Replacing residues in a minibinder against a DUF4158 protein

The target is a DUF4158 domain-containing protein from Alphaproteobacteria.

Target sequence: MDGRISAEDLAGAWSLSFSDIEFVSTKPLVARVGIAVQLKFFAAHGFFAEAADGVPDDAIGYVVEQLGGGDLAGYDFAGRSGRRHRSEILRYLGFRRIKPADREALAAWISAELCPSGMMVGAMIDRVFLWCRDGKIFAQSRKELERLSRSERQRFLDVYLGRVVDRLHPEA

Starting minibinder: PTKEEVKEFAEELLEVALEEVKEDKDFDYSDDGIVMVPFEYWEEKLGIDPIEEWNKYSDDNEDYLLKLLKEGIEEYLNQ

Predicted structure:
């Protein structure tokens, strides 16, 4: 069960398109599996994997099969090569940096779509990364997204509590 | 590229980055954020592949480029 993914989930998240294979094939052979894994991981999550242990084994195997060989051993997730690959992936996918207007739209979305569910901030952050991904926005700072989410959640709760107090203390 | 050319490249990118910082006090100048600075500007204005241009200068100079850009942005933010 651990590290296992259904055939539908593998195909849905870890299939390399013809364009993906062309992109990856321009890169050094030893790095292709790592680049392809990071490409699909980012496309699915809106952030990059920090290490191999964050990637399901079945997904690694499926990527290796599609590339016709290789492995993830010794891939430089945290170093200079890994940083260069992340840049190249972002450019390939057409992502841009987050800007003030994006943060305003995100805050409005959090207030309208997430806060009413009573969702914990930790779960909200996963949803925020997907929102950014869907908008092709690279949301670099997890700490800033957490701060924004907490702020919007608190504002939502304050409005709710204000309505409850008003119902208990009507002034006439 | 010579050290002088690398420095000129970094100064040009810093000018572009500082225009962004003027509009965004929460600008992300982490290493990954900095390398994205030229994407829209260089591609739109000059028709240059911004990744290829970055790689041309950064191959042997990345730590130096990142340091110059980060320090320039931090200096601006602290004035």

Every structure and change in binding described here is predicted by computation, and none is measured.

Problem: The first reference is the starting design, whose V37, in helix 2, only grazes target R97. State whether V37Q is favourable or unfavourable for binding.

Solution: Strongly unfavourable, by prediction. The mutant has no reliable placement on the target, so its contacts are unknown. A longer, polar glutamine may fit poorly where a compact hydrophobic side chain sits.

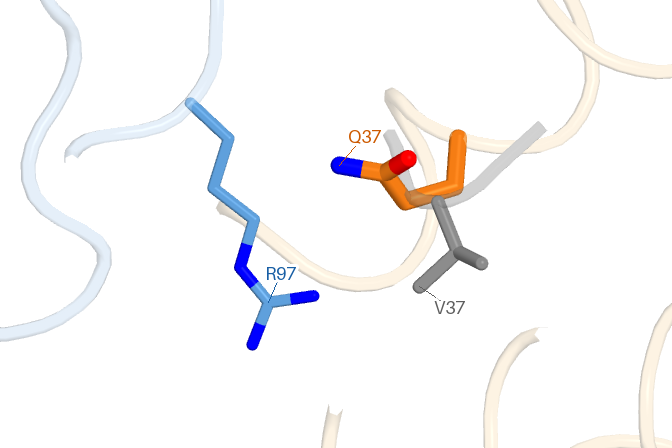
Binder V37Q beside target R97, with the old side chain gray, the new one orange and target residues blue. The close-ups each come from a single predicted structure, whose polar contacts are dashed; a bond that most other predictions lack is treated as absent in the text.

Problem: Binder E62, in helix 4, rests against target R80 and forms salt bridges with R80 and R83. If I introduce E62I, does binding go down?

Solution: No, predicted binding rises sharply, and this mutant becomes the reference. I62 only brushes target R83 and R84, but elsewhere binder D32 gains packing on target R86, binder V35 meets target S87, and binder E40 bridges to target R97. Binder I51 and N55 lose touch with target S87 and R84, respectively. The benefit may come from the interface settling differently around helix 2.

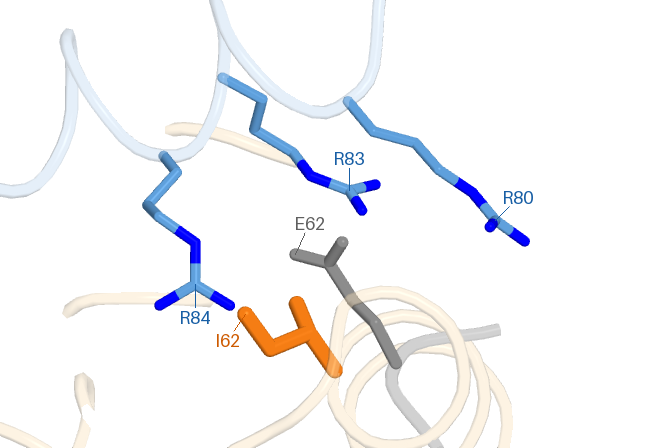
Binder E62I with target R80, R83 and R84.

Problem: Binder loop residue D26 lies against target R103 and makes backbone hydrogen bonds to R103 and Q140. If the reference acquires D26Y, which way does binding move?

Solution: Far downward, the model predicts. Y26 keeps the contacts with target R103 and leans on E144, but loses the Q140 bond. Tyrosine's bulk, or the loss of negative charge near an arginine, may be responsible.

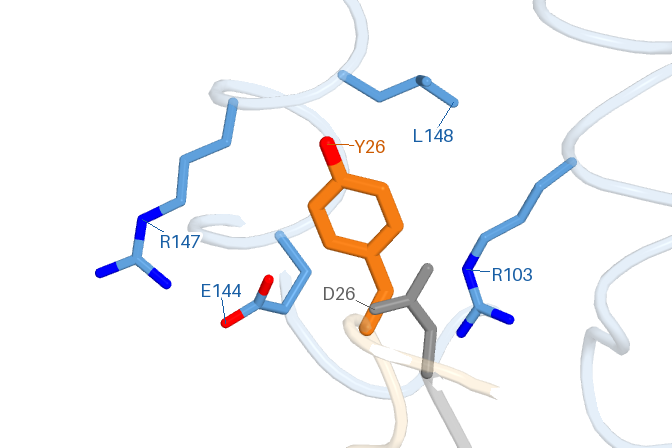
Binder D26Y among target R103, E144, R147 and L148.

Problem: In the same binder loop, D24 sits against target P100 and forms a salt bridge with R103. With D24S as the only difference from the reference, does binding stay the same?

Solution: No, computed binding decreases greatly, and no dependable complex emerges. Serine is polar but uncharged, which suggests that the salt bridge matters.

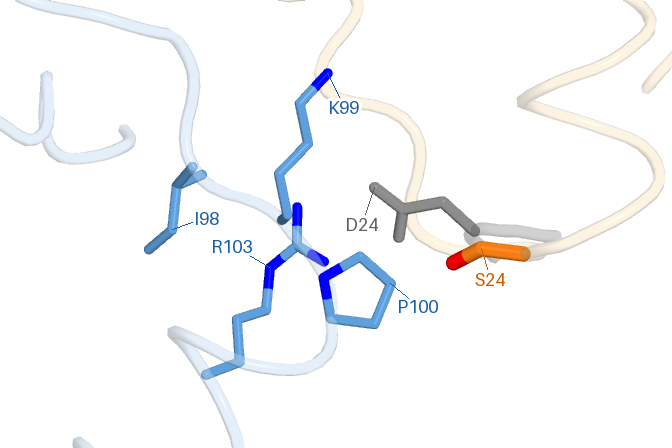
Binder D24S laid onto the reference pose, near target I98, K99, P100 and R103.

Problem: Binder M36, in helix 2, nestles among target L90, R96, R97 and F138. Is M36S favourable or unfavourable?

Solution: Very unfavourable for predicted binding, with the binder's position left uncertain. Serine is probably too short and polar to cover a patch made of leucine, phenylalanine and the hydrocarbon stems of arginines.

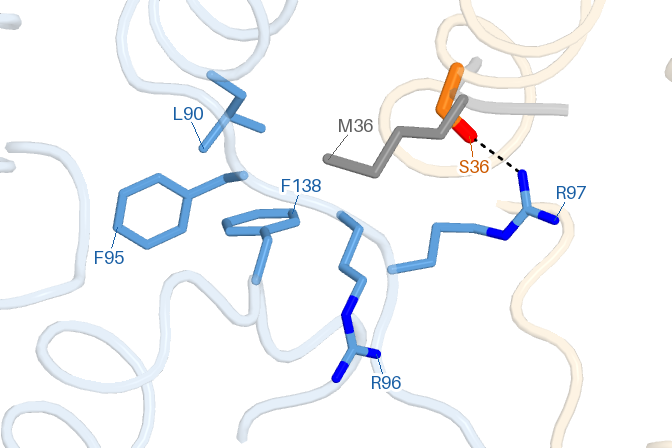
Binder M36S with target L90, F95, R96, R97 and F138.

Problem: Binder loop residue F27 leans on target R97. If I make F27V, does binding drop?

Solution: Yes, it drops steeply in the model, which cannot place the mutant with confidence. Valine is still hydrophobic, so phenylalanine's size or flat shape may be what counts.

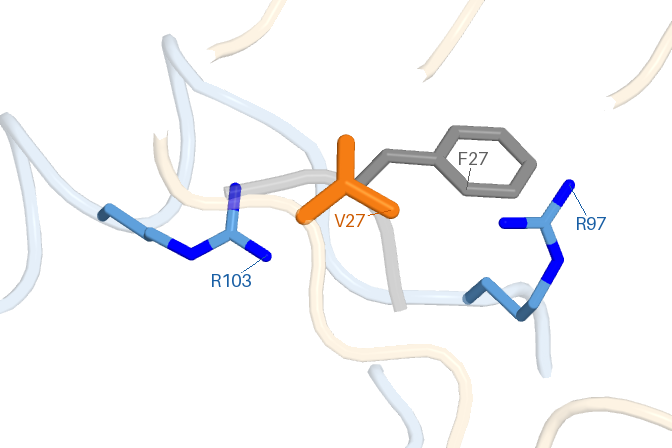
Binder F27V with target R97 and R103.

Problem: Suppose the reference instead acquires F27H, exchanging the ring that lies against target R97 for another ring. In which direction does binding move?

Solution: Well downward, by prediction, again without a trustworthy complex. Aromatic character alone seems insufficient, perhaps because histidine is smaller and more polar.

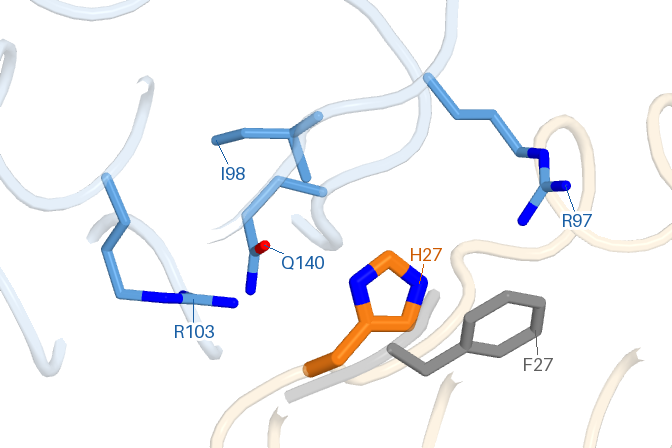
Binder F27H with target R97, I98, R103 and Q140.

Problem: Binder F39, in helix 2, presses against target S87 and R91. If F39N is the only replacement, is binding unchanged?

Solution: No, modelled binding falls a long way. N39 merely grazes target R97, and binder D32 loses its hold on target R86 and F138. New salt bridges, from binder D49 to target R91 and binder D59 to target R80, do not compensate. The broad ring probably helps seat helix 2.

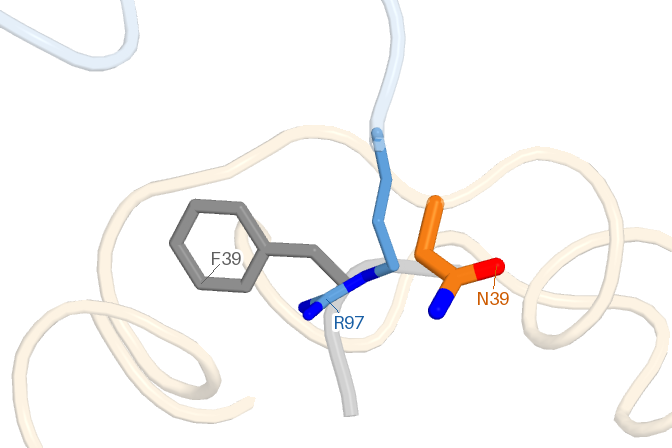
Binder F39N near target R97, with the old binder laid onto the new pose.

Problem: Binder I62 makes only light contact with target R83 and R84. State whether I62F helps or harms binding.

Solution: It is predicted to do considerable harm. F62 skims target R80, R83 and R84. Binder Y57 loses a backbone hydrogen bond to target R84, while binder D26 gains a salt bridge with target R147. Since isoleucine beats both glutamate and phenylalanine, a modest aliphatic shape may suit this position, though its direct contacts explain little.

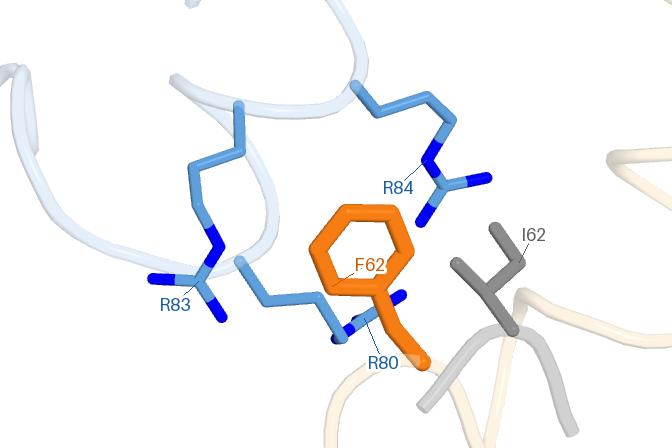
Binder I62F with target R80, R83 and R84.

Problem: Binder D24 touches target P100 and pairs with R103. If I introduce D24L, does binding go down?

Solution: Yes, predicted binding drops heavily, and no convincing arrangement is found. Leucine could in principle pack against proline, but like serine it lacks the charge, which strengthens the case for the salt bridge.

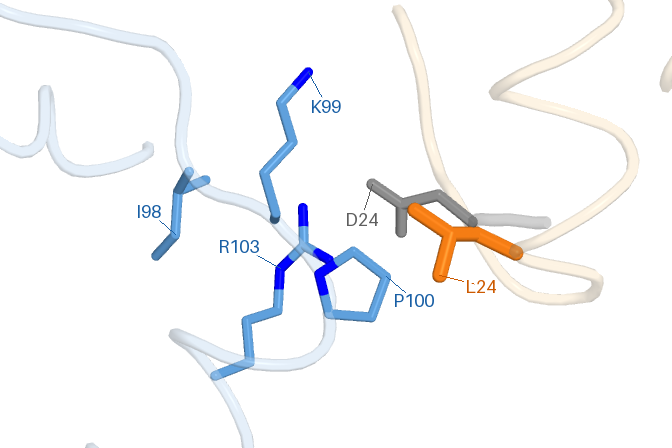
Binder D24L laid onto the reference pose, near target I98, K99, P100 and R103.

Problem: Imagine the reference with F27A, which removes the ring resting on target R97. Where does binding go?

Solution: Sharply downward, in the prediction. A27 just reaches target R103, and binder W54 gains contact with target R84. With valine, histidine and alanine all faring badly, a large hydrophobic ring may be needed to shape this binder loop.

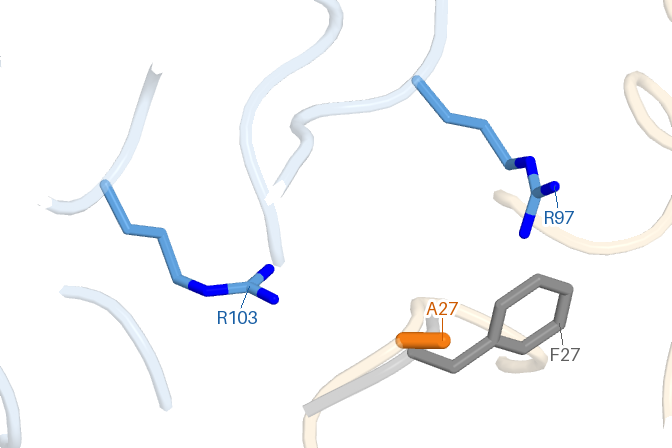
Binder F27A with target R97 and R103.

Problem: Binder D31, in helix 2, lies against target R83 and forms a salt bridge with it. With D31N as the sole difference, does binding remain the same?

Solution: No, it is expected to decrease, though less severely than with the D24 replacements. N31 keeps the packing on target R83 but loses the salt bridge. The side chains are similar in size, so charge is the likely cause.

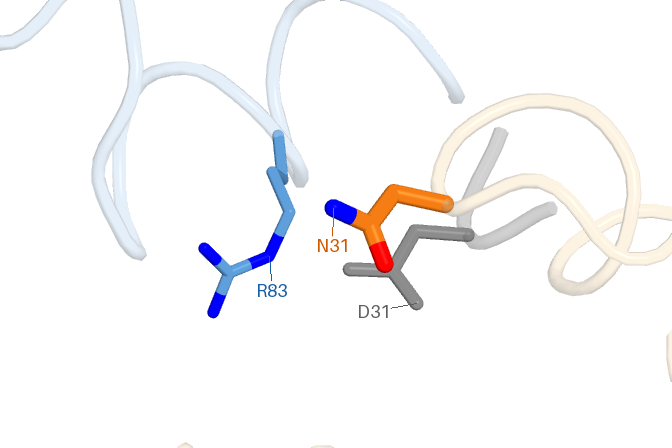
Binder D31N beside target R83.

Problem: Binder E20, in helix 1, forms salt bridges with target R97 and K99. Is E20K favourable or unfavourable?

Solution: Highly unfavourable, according to the model, which settles on no reliable pose. Reversing the charge presumably turns attraction to these basic residues into repulsion.

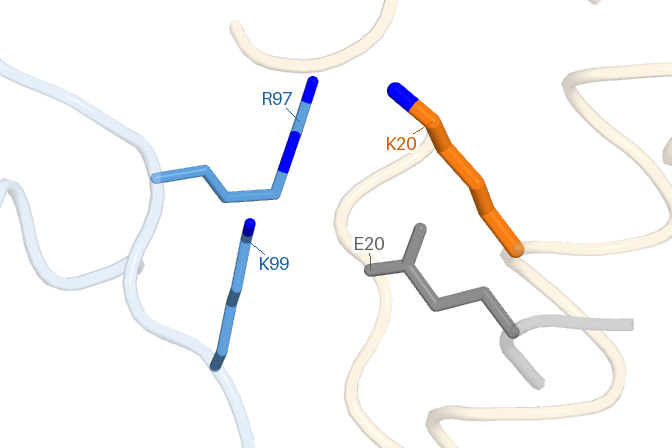
Binder E20K with target R97 and K99.

Problem: Binder I34, in helix 2, has no consistent contact with the target. If I introduce I34L, does binding fall?

Solution: No, predicted binding goes up, and the reference now carries E62I+I34L. L34 has no lasting target contact either. Elsewhere, binder D26 gains a salt bridge with target R147 and binder D59 a backbone hydrogen bond to target R80, while binder F27 parts from target R97 and binder M36 from target L90. Altered packing within the binder may be adjusting the interface indirectly.

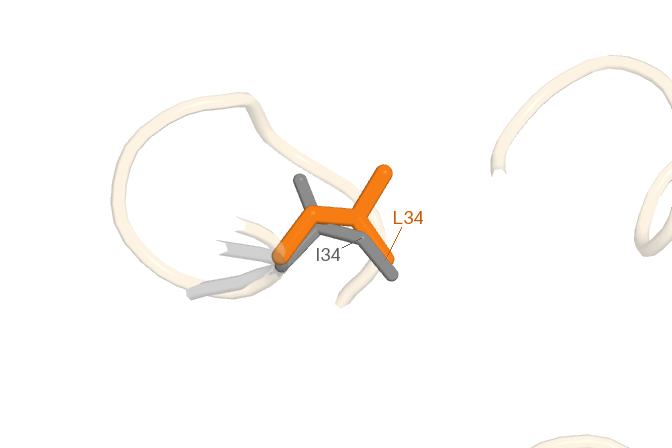
Binder I34L, with no target residue close enough to draw.

Problem: Binder D26 now pairs with target R147, retains its contacts with R103 and Q140, and sits near the like-charged E144. If this reference acquires D26Y, which way does binding move?

Solution: Far downward again, by prediction. Y26 preserves the contacts with target R103 and Q140, and trades the R147 salt bridge for packing and a hydrogen bond. Because the Q140 bond survives this time, lost charge or added bulk better accounts for both D26Y mutants.

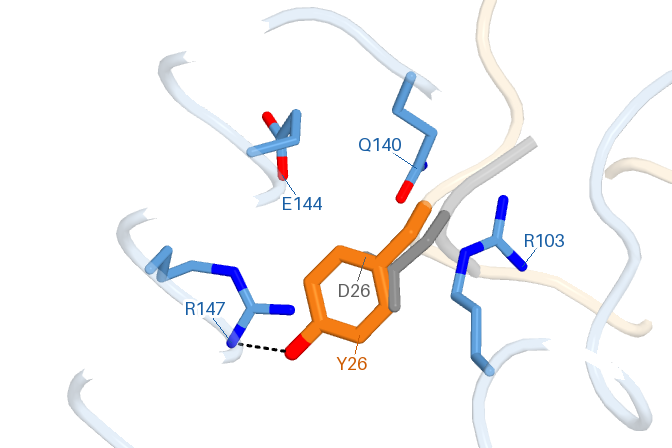
Binder D26Y among target R103, Q140, E144 and R147.

Problem: Binder F9, in helix 1, makes no sustained contact with the target. If F9L is the only difference, does binding stay the same?

Solution: Yes, computed binding is about the same, and the replacement is not kept. L9 also stays clear of the interface, and leucine probably serves adequately in the binder's fold.

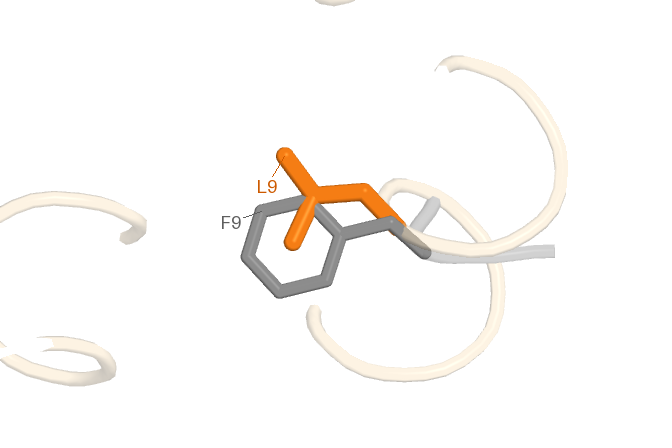
Binder F9L, with no target residue near enough to show.

Problem: Binder loop residue D28 rests against target Q140. State whether D28R is favourable or unfavourable.

Solution: Markedly unfavourable in the prediction, with no well-defined complex to inspect. A long, positive side chain may crowd this spot or be repelled by the arginine-rich target surface.

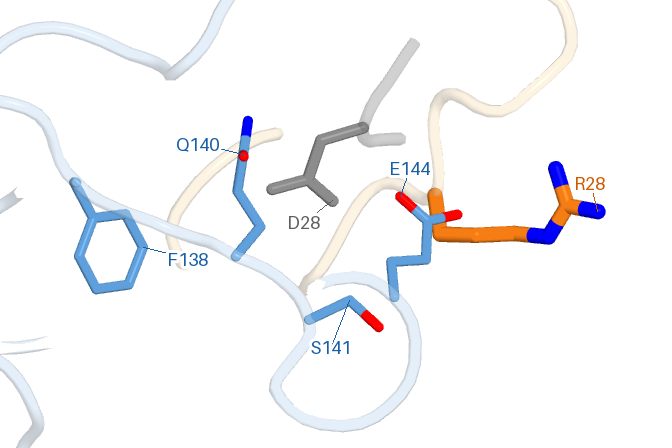
Binder D28R with target F138, Q140, S141 and E144.

Problem: Binder V35, in helix 2, touches target S87. If I introduce V35I, does binding go down?

Solution: No, it is predicted to go up, and the mutant becomes the reference. I35 keeps the contact with target S87 and also reaches R83. The extra carbon plausibly fills space along the arginine's stem while preserving valine's branched shape.

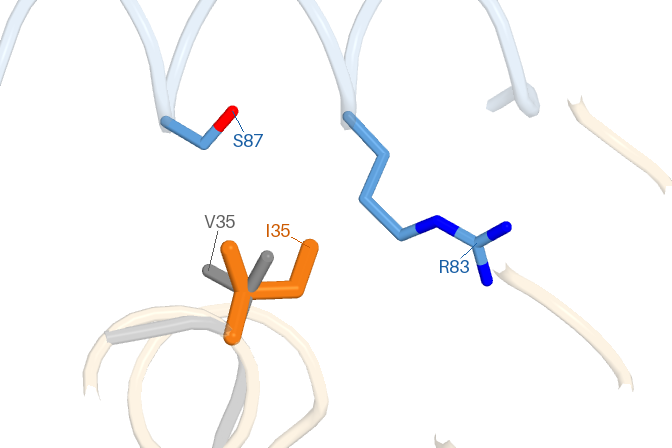
Binder V35I with target R83 and S87.

The best design overall carries E62I+I34L+V35I. It is predicted to bind far better than the start, with a confidently modelled interface.

Final sequence: PTKEEVKEFAEELLEVALEEVKEDKDFDYSDDGLIMVPFEYWEEKLGIDPIEEWNKYSDDNIDYLLKLLKEGIEEYLNQ

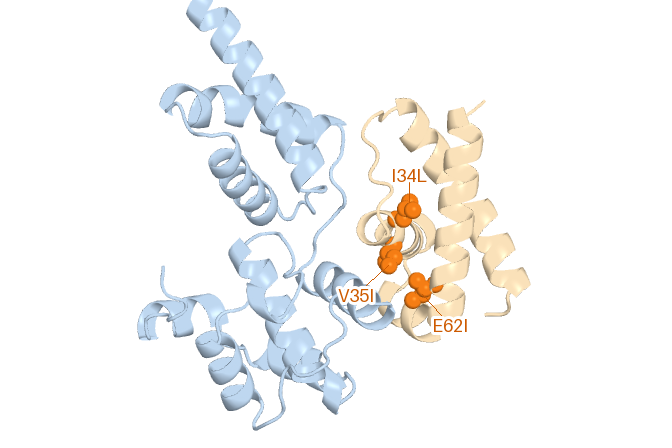
The whole final complex, with the target pale blue, the binder pale orange and the side chains changed by E62I+I34L+V35I as orange spheres.

The predictions favour an acidic binder against this target's arginines and lysine. The evidence for charge is clearest at binder E20, facing target R97 and K99, binder D24, facing target R103, and binder D31, facing target R83. Aspartate is also preferred to the alternatives tried at binder position 26, near target R103 and R147, and binder position 28, on target Q140. Binder D32, E40, E43, D59, D60 and D63 extend the salt bridges across target R80, R83, R84, R86, R91, R97 and K99, although no mutant tests them.

Among these charges, the model favours substantial hydrophobic side chains on binder helix 2: I35 against target R83 and S87, M36 against target R96, R97 and F138, and F39 against target S87 and R91, with the compact binder V37 beside target R97. It also prefers phenylalanine at binder position 27, leucine at 34 and isoleucine at 62. These make no notable target contact in the final complex and may act through the binder's shape. Position 62 also shows that a salt bridge is not always worth keeping.

The predictions argue against neutralising or reversing the binder's tested acids from E20 to D31, shrinking F27, putting polar residues at M36, V37 or F39, and adding bulky rings at 26 or 62. They favour keeping that charged framework and refining the fit with modest aliphatic replacements.